Scientist: What is the starting design, and how does it sit?

Colleague: It is a nanobody against a STAS/SEC14 domain-containing protein from Actinomycetota.

Target: MRCEWLEENGLRFLCVDYRGGLSKDEMLTLLEQQVGEVEAAGHGARVLILVDPNDRPHPDFLDAVKHAYRERMDPAGAKVAFVGVSGIGRSVVRGLQLMAGGLGALAFPARDKALEYLAR

Starting nanobody: QVQLQESGGGLVQAGGSLRLSCAASGNTSSIYWTGWYRQAPGKEREFVAGIFSSGTTSYADSVKGRFTISRDNAKNTVYLQMNSLKPEDTAVYYCAVNLKGRTSSRYFDPYWGQGTQVTVSS

All structures and outcomes here come from computer prediction, not experiment. Numbering is sequential along each chain, not an antibody scheme. The binder's Y32, W33 and N98 hydrogen-bond to target loop residue N9, with F47 against neighbouring G10 and F108 against E8. Binder F52 lies between N9 and a target helix, touching L115, E116 and A119, while S54 hydrogen-bonds to E116.

Scientist: CDR2's S58 grazes target N9, and CDR3's S104 has no steady contact. Is S58N with S104I neutral for binding?

Colleague: No, it's predicted to be beneficial, and becomes the current lead. N58 hydrogen-bonds to N9's backbone as W33 stops doing so, and I104 brushes target R111. Both longer side chains may reach the target better, but neither is tested alone.

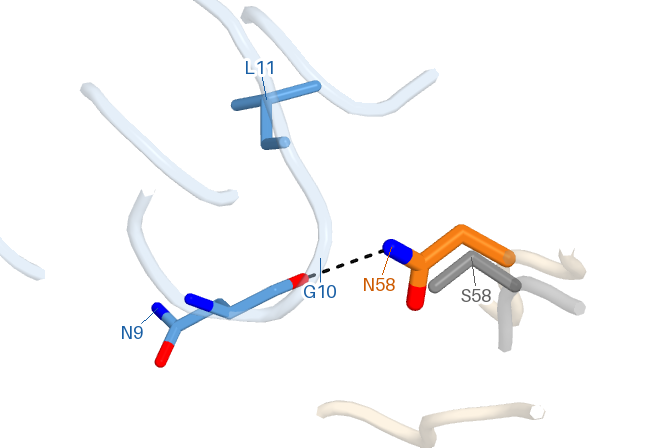
S58N beside target N9, G10 and L11, with the old side chain gray, the new one orange and target residues blue. The close-ups each come from a single predicted structure, whose polar contacts are dashed; the text goes by what most predictions agree on, which may be fewer bonds.

Scientist: In CDR3, G101 has no steady contact, I104 brushes R111, and R106 contacts target M1 and R2 and salt-bridges D17. Do G101A, I104T and R106L raise binding?

Colleague: They don't; predicted binding is flat, so the lead stays. A101 and T104 make no steady contact, and L106 skims target L50 and R111. The salt bridge seems dispensable here, unless the other mutations compensate.

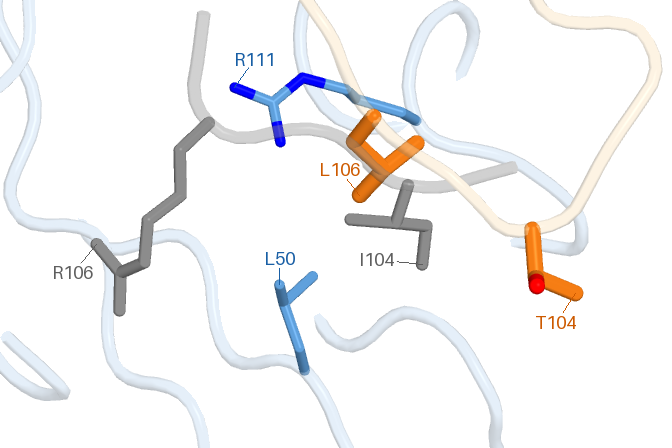
R106L and I104T near target L50 and R111, with the old binder laid onto the new pose.

Scientist: CDR2's T56 hydrogen-bonds to target E116; in CDR3, F108 touches E8 and D109 has no steady partner. How do T56W, F108V and D109N compare with the current lead?

Colleague: They probably outperform it and are carried forward. W56 rests on target R120, V108 still touches E8, and N109 stays unengaged. F52 packs against N9, and the backbones of I104 and R106 gain hydrogen bonds to target R19 and R111. Tryptophan's broad ring suits an arginine neighbour, and CDR3 may sit better, though the credit can't be divided.

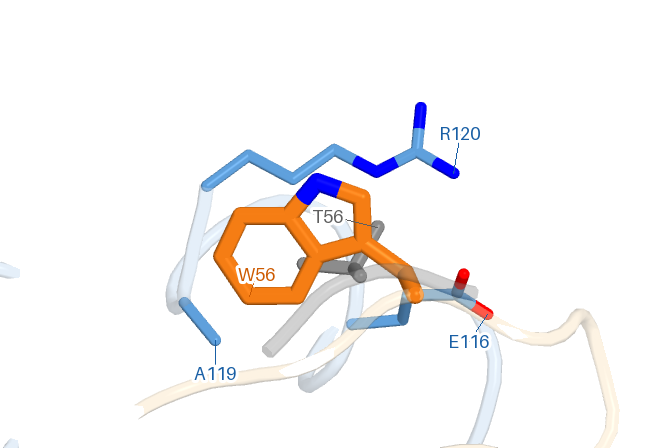
T56W beside target E116, A119 and R120.

Scientist: CDR3's N98 hydrogen-bonds to target N9. What would you anticipate from N98M?

Colleague: A predicted decline. M98 only grazes E8 and N9, and binder Y32 loses a hydrogen bond to E8. Despite gains at R106 and V108, methionine apparently can't replace an amide in this polar cluster.

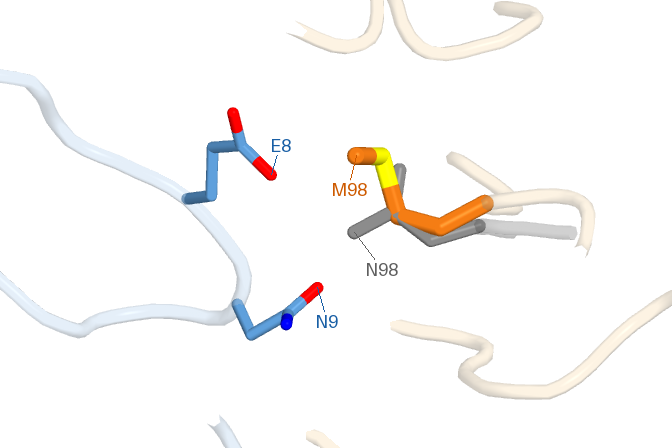
N98M beside target E8 and N9.

Scientist: CDR3's K100 lightly touches target D112. Is K100Y neutral?

Colleague: No, it's detrimental in the prediction. Y100 packs against D112, and binder Y107 gains a hydrogen bond to target E4. The added contacts don't explain the drop; perhaps lysine's positive charge matters beside the aspartate.

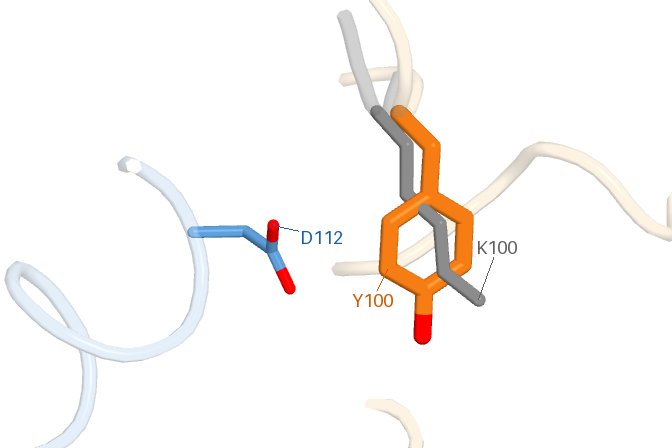
K100Y beside target D112.

Scientist: CDR3's Y107 skims target L6, E8 and R111. Does Y107R raise binding?

Colleague: It doesn't; computed binding is level, and tyrosine stays. R107 salt-bridges E4 and lies against L6, while R106 picks up target C15. The charge pair may only repay the cost of shedding water.

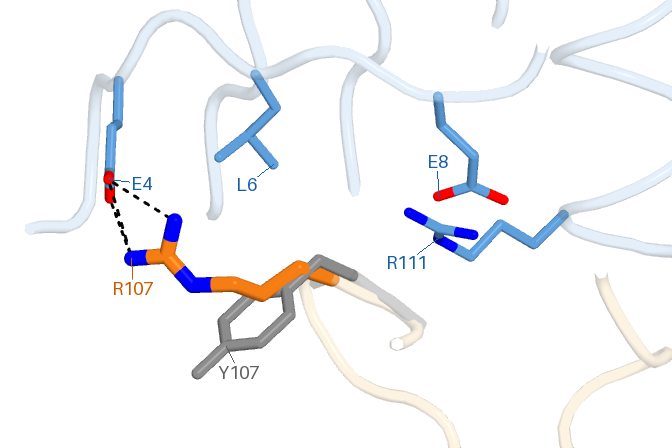
Y107R among target E4, L6, E8 and R111.

Scientist: CDR3's S105 makes a backbone hydrogen bond to target R111. How does S105V compare?

Colleague: It probably outperforms the current lead, and replaces it. V105 keeps that bond and adds packing against R111, while R106 gains contact with C15. Valine plausibly covers the arginine's hydrocarbon stem and steadies an extended backbone.

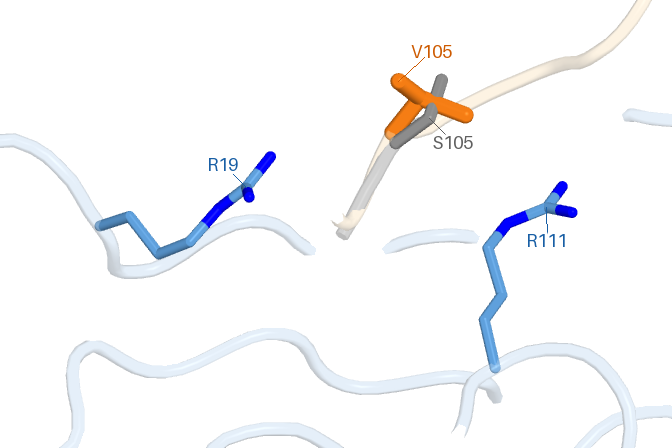
S105V beside target R19 and R111.

Scientist: W56 rests on target R120, and N98 bonds to N9. R106 bonds to M1 and R111, salt-bridges D17 and touches C15, though it sits near positive R2 and R19. What do you expect from W56Q, N98H and R106F?

Colleague: A large predicted decline. Q56 bonds to E116's backbone, H98 touches E8, and F106 spreads over the target surface from R2 to D17. The R120 contact, N98's bond and the salt bridge all go, as does K100's packing on D112, so the blame can't be assigned.

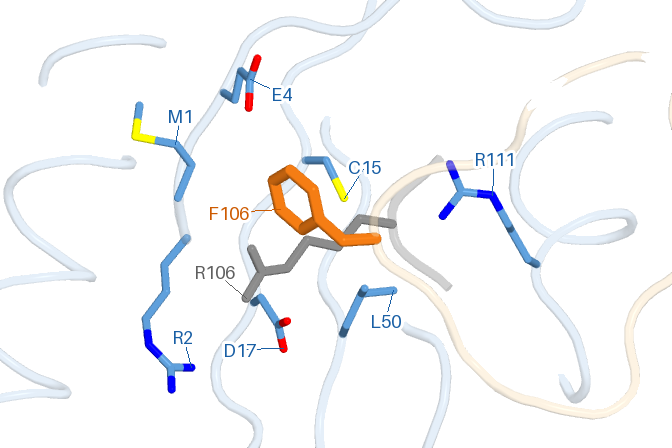
R106F among target M1, R2, E4, C15, D17, L50 and R111.

Scientist: F52 touches target N9, E116 and A119. I104 now lies against target L50 and V83, its backbone bonded to R19. Is F52M with I104R neutral?

Colleague: No, it's predicted to be severely detrimental, with no reliable pose to read contacts from. Losing the ring could hurt, as could putting a charge against a hydrophobic patch near R19.

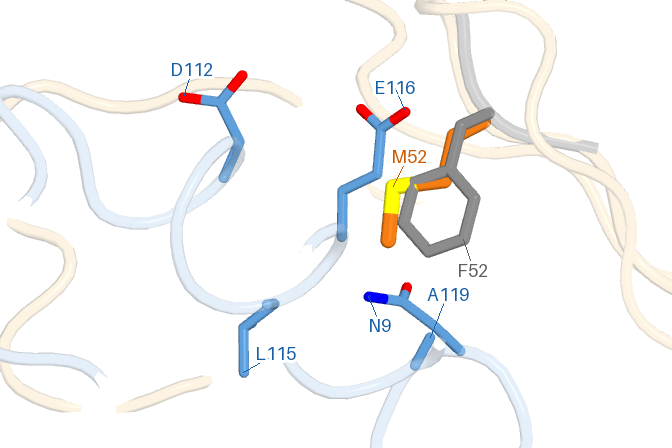
F52M near target N9, D112, L115, E116 and A119, with the variant laid onto the earlier design's pose.

Scientist: CDR1's W33 lies against target N9, W56 against R120, and R106 pairs with D17. Do W33L, W56R and R106W raise binding?

Colleague: They don't; they lower predicted binding sharply, and the binder can't be placed with confidence. Two rings and a salt bridge are removed together, and R56 might repel R120.

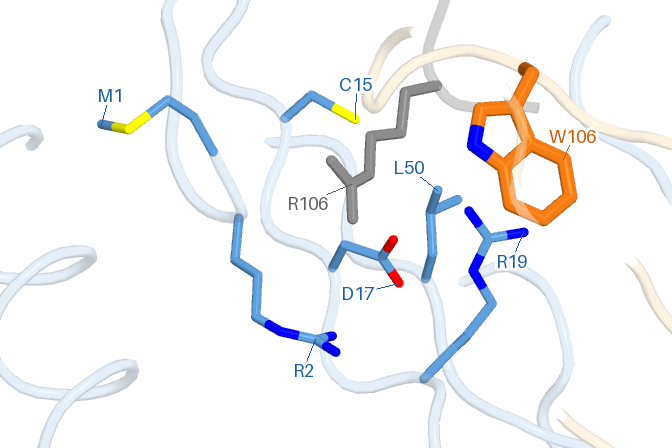
R106W near target M1, R2, C15, D17, R19 and L50.

Scientist: CDR1's Y32 hydrogen-bonds to target E8 and N9 and touches D112. W33 flanks N9, and N58 bonds to its backbone. How do Y32H, W33Y and N58T compare?

Colleague: They probably underperform the current lead by a wide margin. H32 bonds to D112's backbone instead, T58 only grazes N9 and A119, and K100 slips off D112. Y33 gains a bond to N9's backbone, but the overall hold on that loop looks weaker.

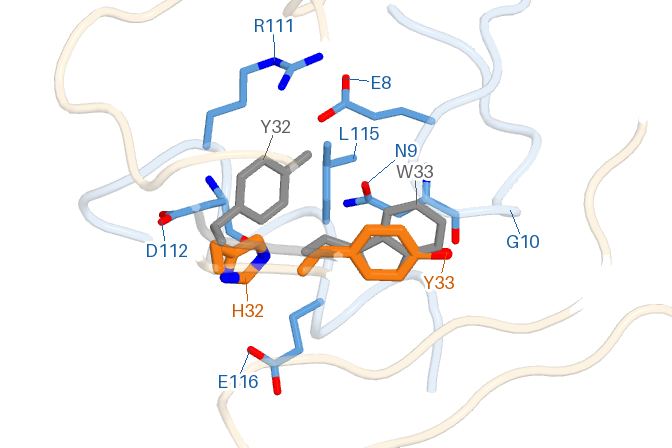
Y32H and W33Y among target E8, N9, G10, R111, D112, L115 and E116.

Scientist: CDR1's T28 has no steady target contact. What would you anticipate from T28I?

Colleague: Essentially no predicted change, so it isn't kept. I28 is also unengaged, presumably too distant to matter.

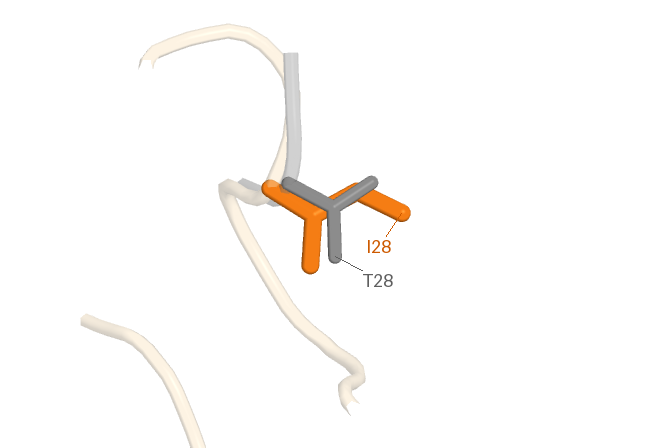
T28I, with no target residue close enough to be drawn.

Scientist: F52 sits against target N9, E116 and A119. Is F52L alone neutral?

Colleague: No, it's strongly detrimental in the prediction, leaving no trustworthy pose. Hydrophobicity alone seems insufficient; phenylalanine's flat ring probably fills the space between loop and helix in a way leucine can't.

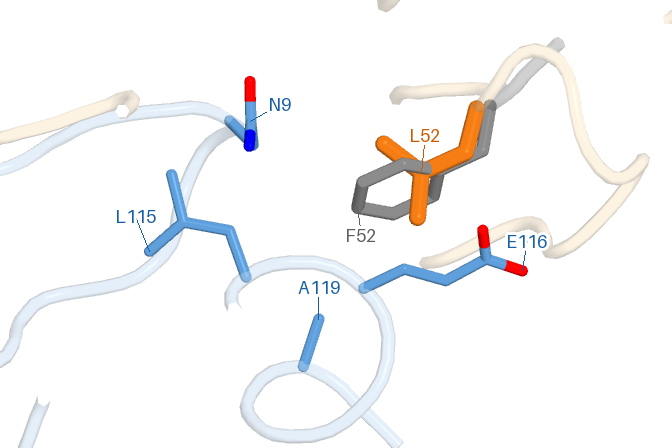
F52L near target N9, L115, E116 and A119, with the variant laid onto the earlier design's pose.

Scientist: N58 bonds to target N9, I104 covers L50 and V83, and R106 reaches M1 and D17. Do N58H, I104V and R106V raise binding?

Colleague: They don't; predicted binding falls steeply. H58 merely brushes N9, V104 loses V83, and V106 retains only C15 and its backbone bond to R111. K100 also leaves D112. The shorter CDR3 side chains and lost hydrogen bonds may all contribute.

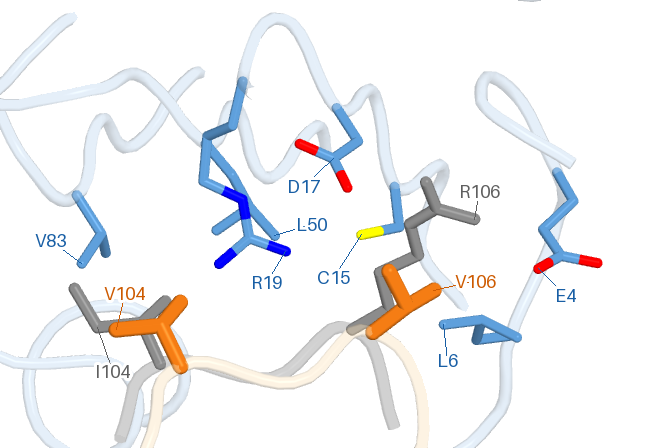
R106V and I104V among target E4, L6, C15, D17, R19, L50 and V83.

Scientist: W56 rests on target R120 and V108 on E8. How does reverting them with W56T and V108F compare?

Colleague: It probably underperforms the current lead badly. T56 regains its bond to E116 and F108 touches E8, but F52 shifts from N9 toward L115, I104 loses its bond to R19, and K100 leaves D112. At least one of W56 and V108 therefore seems to support the wider fit.

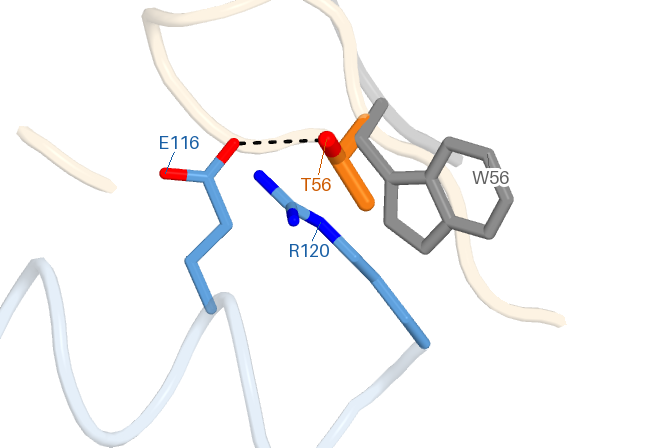
W56T beside target E116 and R120.

Scientist: F52 lies between the target's loop and helix, CDR2's S54 bonds to E116, and R106 pairs with D17. What do you expect from F52Y, S54G and R106H?

Colleague: A large predicted decline, without a dependable pose. Tyrosine's hydroxyl might crowd the site, but glycine also removes the group bonding to E116, and histidine is shorter than arginine and usually uncharged.

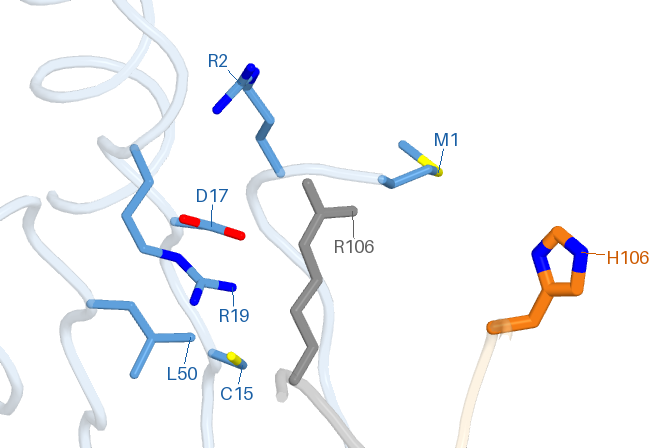
R106H near target M1, R2, C15, D17, R19 and L50, with the variant laid onto the earlier design's pose.

Scientist: Which design comes out best overall?

Colleague: The one carrying T56W, S58N, S104I, S105V, F108V and D109N. It is predicted to bind far better than the start, with a confidently modelled interface.

Final nanobody: QVQLQESGGGLVQAGGSLRLSCAASGNTSSIYWTGWYRQAPGKEREFVAGIFSSGWTNYADSVKGRFTISRDNAKNTVYLQMNSLKPEDTAVYYCAVNLKGRTIVRYVNPYWGQGTQVTVSS

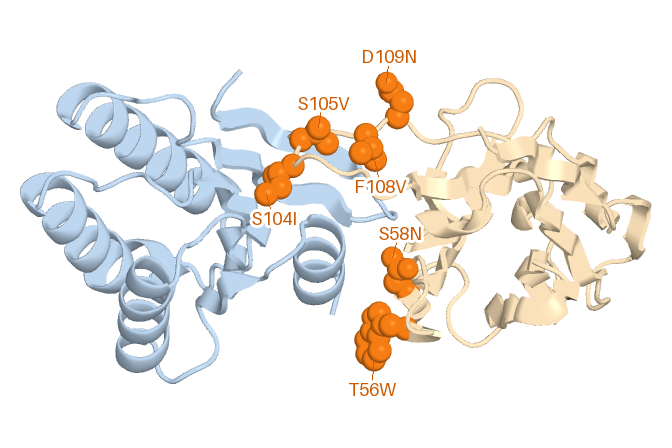
The final complex, with the target pale blue, the binder pale orange and side chains that differ from the start as orange spheres.

Scientist: So what does this target want from a binder?

Colleague: The predictions favor surrounding target N9 with the binder's aromatic Y32, W33 and F52 and the amides N58 and N98. Along the helix and just beyond, they favor K100 by target D112, S54 bonding to E116, and W56 on R120. In CDR3, they favor branched hydrophobic side chains: I104 on target L50 and V83, V105 on R111, and V108 by E8, with backbone bonds to R19 and R111. R106 suits target D17, though its necessity is unproven.

Single mutations give the clearest evidence, favoring valine over serine at 105 and arguing against leucine at 52, methionine at 98 and tyrosine at 100. The other preferences are less certain, resting on contacts and combined mutations. Avoid trading the hydrogen bonds around N9 for bulk, or assuming that an extra contact or salt bridge will improve predicted binding.